Interviewer: The target is the putative protease YdeA from Bacillota, and the binder is a 91-residue minibinder.
Target sequence: MDKILVFIFDNMTDYEIAFILHLLAADAGKEIVTIAYDDKIIRSRSGVLYKPNKLVSEVLNEEAEGLIICGGWYGEVRPELMQLINKLNLKKKLLGAICGAGTFFLAKAGVLKEVKYTTPIDQWTSKHVEVFGEEDPFPRENFVSGRVVRDKNIITAQGIAFIDFAIEICDWLSLFENQEDRDSFVKSIKG
Starting binder: SLDGVTMEDFDEFESFAISEVERAKENGESGDELFDVLLKAMKADPGSVLGRIIKALLQFVLFNSNDSSLDNLEAMIRDFLRSFRPEVESN

The predicted pose of the binder on its target:
């Protein structure tokens, strides 16, 4: 029952989530379940090959503690991922998204309308409209400039803030005993 | 989606992309001007394999950089070419 879903897609920026996935699996005993649209090998921007554990469609009716999505190239938006994000959000499960593509998936699902968030996509220009064929999916009134932003069950971050992203996720999951434990961990990782 | 992209399709795209980078450099074009050339090429036949690859490139650029210089766009194009999935290459 302690499953964390990880959406993987071609040309994802896997370093942005490698650290948090290790902490969740090795230190917190969570089951990491990689999910993809299709039963195909996923190649990250680092050239690392990932075989998805399950399809997104297969986990729609399963219990999970959360979903984590990293940045990368533009990822195709399919209905099953939007459904999964909204189901998890309704249940107040963790939604962690980092960098451009990661936060874009949350924006497209509509879950950023009621929370503060950050994204490296500072604006949606006419070039974005032309290339993506759509208007700005980000609710700009809720945007906060920052490395990592946590509001309710949603944690968003800049790609370079992947350590801060991991710390906020661990904190949301109550993996620190207290503030002192958190501060000690932060000091050990960041110096 | 880049499903069905062949090695020949990728070679055609690579030749096009490199040619346009070199033309922009020779003509003293800005990164915005090169971007607009690529955008126009995408829009000319958006359903084609070439058009779909160009769209993926431009999406990559827009998600990963706010720097509109020609040098940065060239670097991103070359990075895209190196990172373009070798799904169409099995050797």
């Amino acid at each position: 029952m302690d499953k964390i879903l990880v959406f993987i897609f071609d040309n994802m920026t896997d370093y942005e989530i490698a650290f948090i996935l290790h902490l969740l699996a090795a230190d917190a005993g969570k089951e990491i379940v990689t999910i993809a649209y299709d039963d195909k090998i996923i190649r990250s921007r680092s050239g690392v090959l990932y075989k998805p554990n399950k399809l997104v469609s297969e986990v729609l009716n399963e219990e999970a503690e959360g979903l984590i999505i990293c940045g990368g190239w533009y990822g195709e938006v399919r209905p099953e991922l939007m459904q999964l994000i909204n189901k998890l959000n309704l249940k107040k499960k963790l939604l962690g998204a980092i960098c451009g593509a990661g936060t874009f998936f949350l924006a497209k699902a509509g879950v950023l309308k009621e929370v503060k968030y950050t994204t490296p996509i500072d604006q949606w220009t006419s070039k974005h409209v032309e290339v993506f064929g759509e208007e700005d999916p980000f609710p700009r009134e809720n945007f906060v400039s920052g490395r990592v932003v946590r509001d309710k069950n949603i944690i968003t971050a800049q790609g370079i803030a992947f350590i801060d992203f991991a710390i906020e996720i661990c904190d949301w999951l109550s993996l620190f005993e207290n503030q002192e434990d958190r501060d000690s961990f932060v000091k050990s990782i960041k110096g | 989606s880049l499903d069905g992209v062949t090695m020949e399709d990728f070679d055609e795209f690579e030749s096009f992309a490199i040619s346009e980078v070199e033309r922009a450099k020779e003509n003293g074009e800005s990164g915005d001007e090169l971007f607009d050339v690529l955008l126009k090429a995408m829009k000319a036949d958006p359903g084609s394999v070439l058009g779909r690859i160009i769209k993926a490139l431009l999406q990559f650029v827009l998600f990963n950089s706010n720097d509109s210089s020609l040098d940065n766009l060239e670097a991103m194009i070359r990075d895209f070419l190196r990172s373009f999935r070798p799904e169409v290459e099995s050797n």
All structures here are computed models, and every effect on binding comes from a computed score of the interface, not from an experiment. First swap: binder Glu87 to Trp, in helix 4. Is it predicted to be a stronger binder than the best design so far, which is still the start?

Designer: Yes, stronger, by prediction. Glu87 has no steady contact with the target. Trp87 lies against the target's Asp10 and hydrogen-bonds to it. Glutamate shares Asp10's negative charge, so a large neutral side chain probably suits the spot better. The gain comes even though binder Asp3 loses its salt bridge with target Lys40. Trp87 is carried forward.

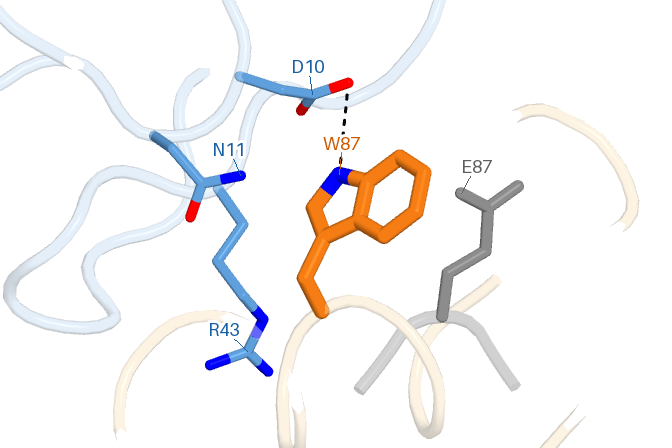
Binder Glu87 to Trp near the target's Asp10, Asn11 and Arg43, with the old side chain gray, the new one orange, the target's residues blue and the old binder laid onto the new pose. Each close-up shows one of several predicted models, with close polar atoms joined by dashes; the discussion ignores those that don't recur across predictions.

Interviewer: Next, three swaps together: Phe35 to Tyr in helix 2, and Asp79 to Glu and Ser90 to Ala in helix 4. Is the set likely to strengthen binding?

Designer: No, it probably weakens it. Phe35 sits against the target's Lys127 and Val131, while Tyr35 keeps only Lys127. Glu79 preserves the salt bridge to target Arg45, and position 90 has no steady contact before or after. The added polarity of tyrosine may suit Val131 poorly, but the three swaps can't be separated. The Trp87 design remains the best.

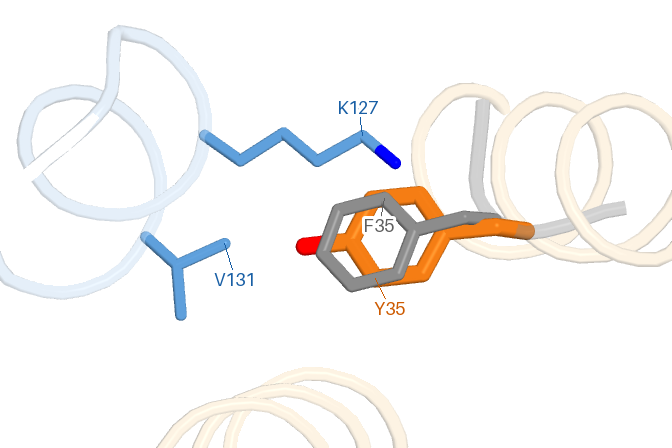
Binder Phe35 to Tyr beside the target's Lys127 and Val131.

Interviewer: Now Phe63 to Ile in helix 3, with Ser83 to Asp and Pro86 to Gly in helix 4. Does this design gain or lose predicted affinity relative to the best so far?

Designer: It gains predicted affinity. Ile63 keeps every contact Phe63 had, with the target's Tyr74, Gly100, Ala101, Phe104, Ile121 and Phe132. Ser83 does little, whereas Asp83 forms a salt bridge with target Arg45 and a hydrogen bond to Trp73. Gly86 gives up most of Pro86's contact with Arg43, and Asp79 loses its own salt bridge to Arg45. Opposite charges at Asp83 and Arg45 plausibly help, though no single swap can be credited. All three are carried forward.

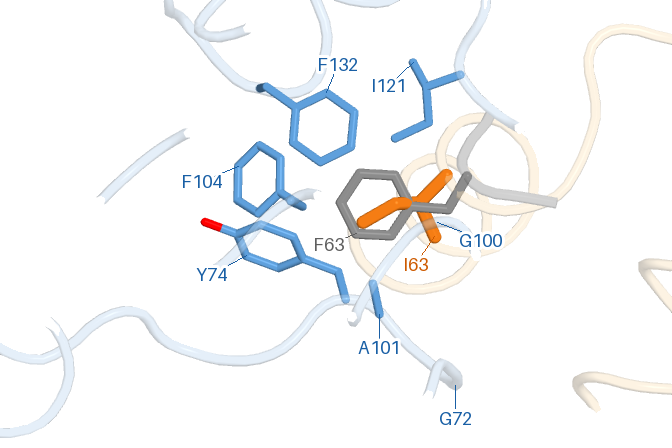
Binder Phe63 to Ile among the target's Gly72, Tyr74, Gly100, Ala101, Phe104, Ile121 and Phe132.

Interviewer: True or false: Gln59 to Pro and Phe60 to Tyr in helix 3, plus Asp79 to Trp in helix 4, would cost the binder some of its predicted binding.

Designer: True, binding is predicted to be lost. The contacts don't show why. Pro59 still touches the target's Tyr74 and Phe132 and adds Val131. Tyr60 stays against Trp73 and hydrogen-bonds to Arg45, which Phe60 only packed against. Trp79 makes as little of Arg45 as Asp79 did. One possibility is that proline, which fits poorly inside a helix, strains the binder itself. The best design is unchanged.

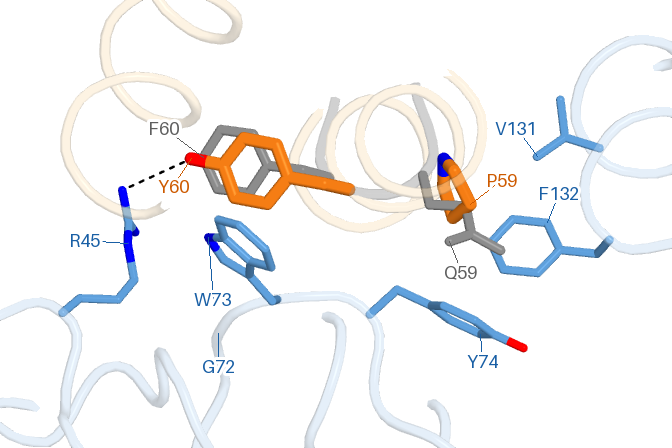
Binder Gln59 to Pro and Phe60 to Tyr near the target's Arg45, Gly72, Trp73, Tyr74, Val131 and Phe132.

Interviewer: A single swap, then: Asn66 to Ser, in a loop. Does it make the binder stickier to the target?

Designer: No, about equally sticky in the model. Asn66 hydrogen-bonds to the target's Asp122, and the shorter Ser66 hardly reaches it. Elsewhere, binder Arg82 picks up a hydrogen bond to the backbone of Arg45. The Asp122 bond seems to add little, and Asn66 stays in the best design.

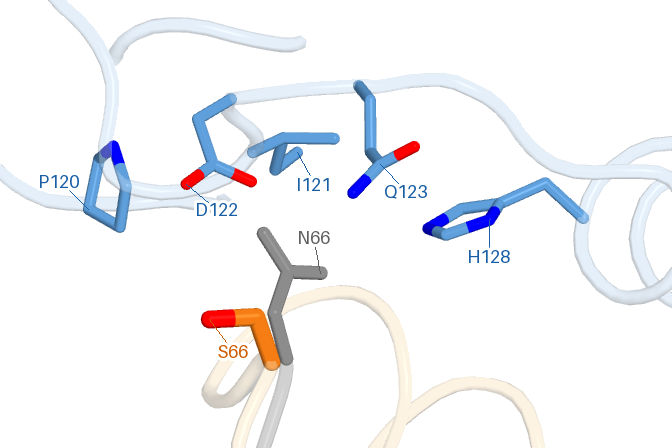
Binder Asn66 to Ser near the target's Pro120, Ile121, Asp122, Gln123 and His128.

Interviewer: I'm worried that Phe35 to His, with Phe60 to Met and Asn64 to Glu in helix 3, might wreck binding. Should I be?

Designer: Yes, binding is predicted to worsen. His35 holds on to the target's Lys127 but not Val131. Met60 keeps Trp73 but loses Arg45. Glu64 trades a hydrogen bond to the backbone of Gly72 for a salt bridge with Arg45. Two aromatic side chains go at once, so lost hydrophobic contact may outweigh the new charge pair, but the swaps aren't tested apart. The best design stands.

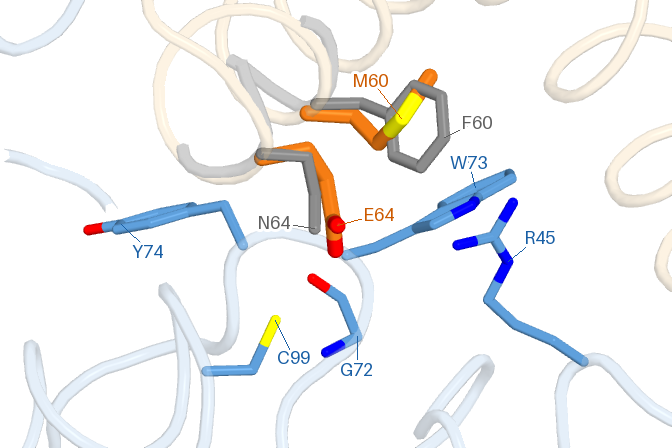
Binder Asn64 to Glu and Phe60 to Met near the target's Arg45, Gly72, Trp73, Tyr74 and Cys99.

Interviewer: Phe84 to Leu, in helix 4. Is this design a stronger predicted binder than the best so far?

Designer: No, equivalent by prediction. Phe84 rests against the target's Trp73, and so does Leu84. Binder Leu2 also comes to touch Trp73. A greasy side chain seems to be enough here, aromatic or not. Phe84 stays.

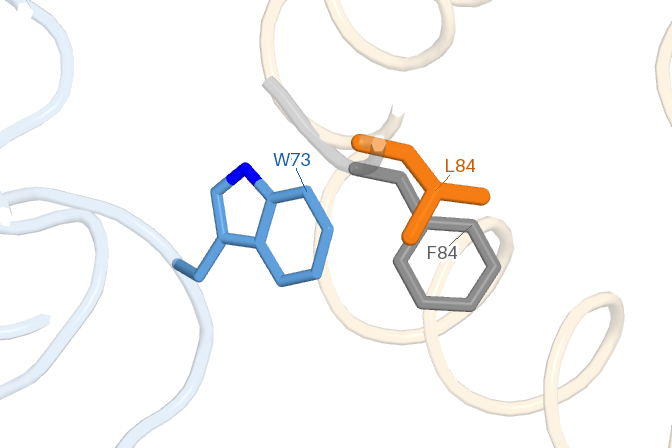
Binder Phe84 to Leu against the target's Trp73.

Interviewer: Another trio: Phe35 to Gln in helix 2, Leu58 to Tyr in helix 3 and Gly86 to Asp in helix 4. Likely to strengthen binding?

Designer: No, it is predicted to weaken it by a large margin. Gln35 hydrogen-bonds to the target's Lys127 but loses Val131. Tyr58 still covers Val131, and Asp86 adds almost nothing at Arg43. Trp87 also loses its hydrogen bond to Asp10. Swapping a greasy residue for a polar one at 35 may contribute, but the trio can't be untangled. The best design is unchanged.

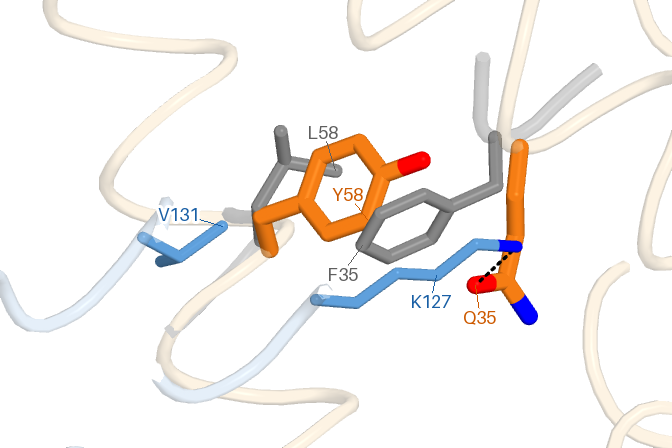
Binder Phe35 to Gln and Leu58 to Tyr near the target's Lys127 and Val131.

Interviewer: Gln59 to Met in helix 3, Asn66 to Ser again, and Glu89 to Ala in helix 4. Does this design gain or lose predicted affinity?

Designer: Neither; it is predicted to hold level. Met59 covers the target's Tyr74 and Phe132 just as Gln59 does. Ser66 again gives up the hydrogen bond to Asp122, and position 89 has no steady contact either way. Position 59 probably accepts a long side chain, polar or greasy. None of the three is adopted.

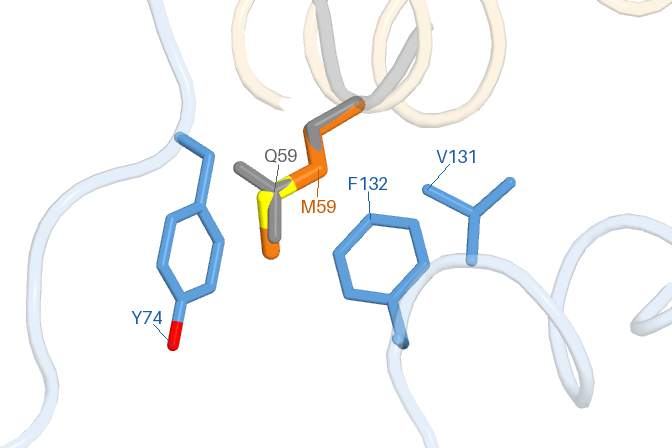
Binder Gln59 to Met beside the target's Tyr74, Val131 and Phe132.

Interviewer: True or false: Glu22 to Arg, in helix 1, would cost the binder some of its predicted binding.

Designer: False; predicted binding is retained. Neither Glu22 nor Arg22 has a steady contact with the target, so even a full reversal of charge probably goes unnoticed there. Glu22 stays.

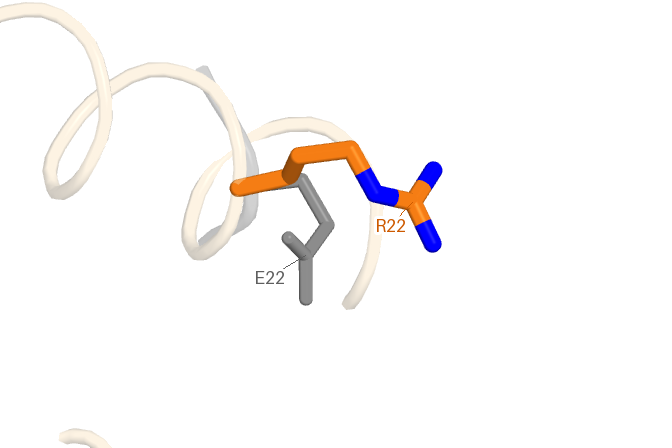
Binder Glu22 to Arg, with no target residue close enough to be drawn.

Interviewer: Does Asp36 to Thr, in helix 2, make the binder stickier?

Designer: No, about equally sticky by prediction. Asp36 is only at the edge of the target's Lys127, and Thr36 has no steady contact. The opposite charges are probably too loosely placed to matter much. Asp36 stays.

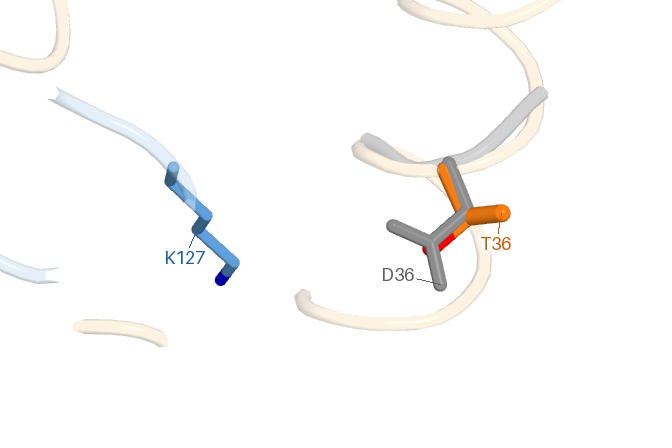
Binder Asp36 to Thr near the target's Lys127.

Interviewer: Back to the loop, with Asn66 to Leu. I'm worried it might wreck binding. Should I be?

Designer: No, the prediction is that binding is left alone. Leu66 loses the hydrogen bond to the target's Asp122 but lies against Asp122 and Gln123 instead. Greasy contact with polar neighbors probably offers little to gain. Asn66 stays.

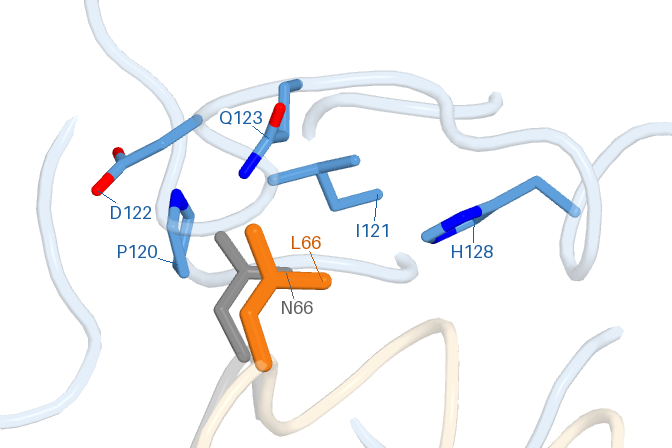
Binder Asn66 to Leu near the target's Pro120, Ile121, Asp122, Gln123 and His128.

Interviewer: Arg82 to Tyr, in helix 4. Stronger than the best design so far?

Designer: No, equivalent by prediction. Arg82 sits close to the target's Arg45, positive beside positive. Tyr82 removes that clash of charge but makes only slight contact with Arg45. The repulsion is probably mild in this setting. Arg82 stays.

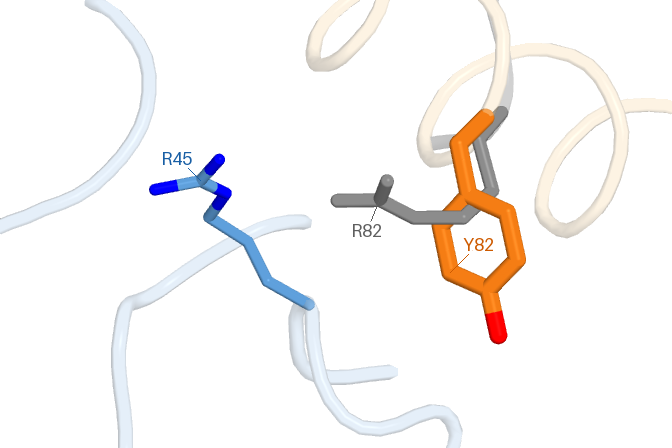
Binder Arg82 to Tyr near the target's Arg45.

Interviewer: And Asn66 to Tyr: likely to strengthen binding?

Designer: No, probably neutral. Tyr66 leaves the target's Asp122 and only grazes Lys127. Around it, the salt bridge to Lys127 passes from binder Asp32 to Asp36, and Ser65 hydrogen-bonds to the backbone of Pro120. These small trades may cancel out. Asn66 stays.

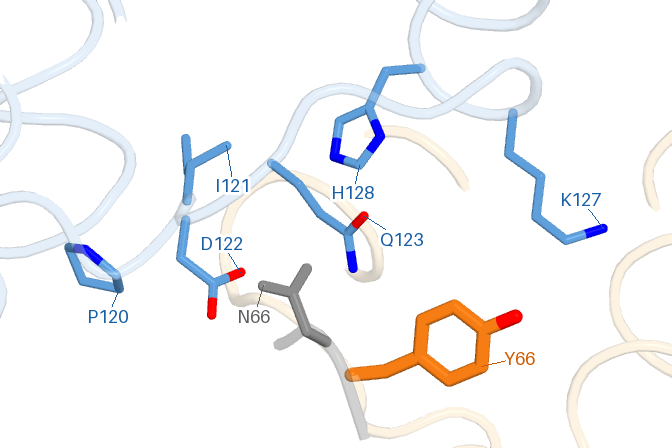
Binder Asn66 to Tyr near the target's Pro120, Ile121, Asp122, Gln123, Lys127 and His128.

Interviewer: Lys55 to Arg and Leu58 to Pro in helix 3, with Asp83 to His in helix 4. Does this design gain or lose predicted affinity?

Designer: It loses predicted affinity, and by a lot. The binder shifts on the target. His83 gives up the salt bridge to Arg45 and the contacts with Trp73, and Asn64 loses its hydrogen bond to the backbone of Gly72. Pro58 still touches Val131, and Arg55 does as little as Lys55. Losing Asp83's negative charge beside Arg45 likely hurts, and a proline within helix 3 may too, but the swaps come together.

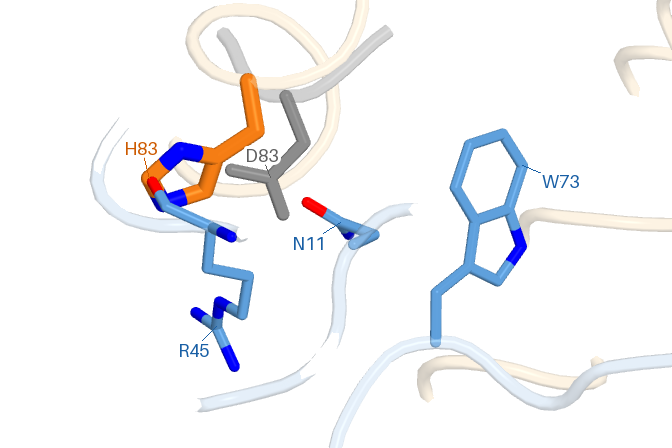
Binder Asp83 to His near the target's Asn11, Arg45 and Trp73.

Interviewer: So which design finishes as the best?

Designer: The one with Trp87, Ile63, Asp83 and Gly86, predicted to bind better than the start.
Final binder: SLDGVTMEDFDEFESFAISEVERAKENGESGDELFDVLLKAMKADPGSVLGRIIKALLQFVLINSNDSSLDNLEAMIRDFLRDFRGWVESN

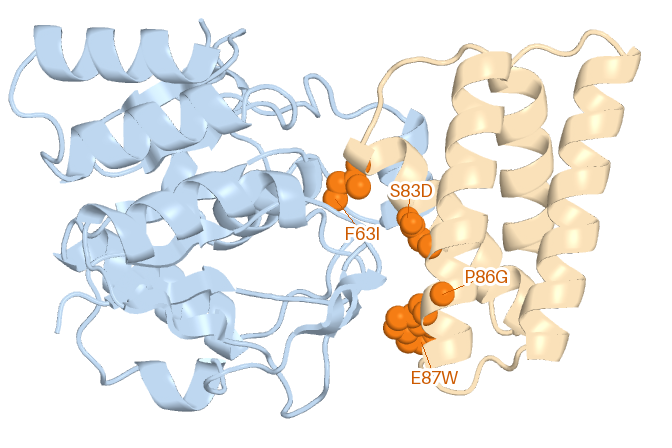
The whole final complex, target pale blue and binder pale orange, with side chains that differ from the start as orange spheres.

Interviewer: What does this target want from a binder?

Designer: The predictions favor a greasy core on helix 3. Position 63 fills the pocket around Tyr74, Ala101, Phe104 and Phe132, and isoleucine reaches everything phenylalanine does. Leu62 and Leu58 cover the target's helix around Val131. Position 35 looks best as phenylalanine: Tyr, His and Gln all lose Val131 and all appear in weaker designs, though never alone.

Around the target's Trp73, keep greasy side chains at 80 and 84; leucine serves at 84. Phe60 also looks worth keeping, though Tyr and Met were tried there only in company. Near Arg45, the predictions favor a negative charge at 83. At 87, tryptophan beside Asp10 has the clearest support, because it was tested alone.

Positions 22, 36, 66 and 82 tolerate the single swaps tried, so they are places to adjust other properties. Avoid polar replacements at 35, losing the acid at 83, and, more tentatively, prolines inside helix 3: both designs that had one are predicted to be weaker, but each carried other swaps too.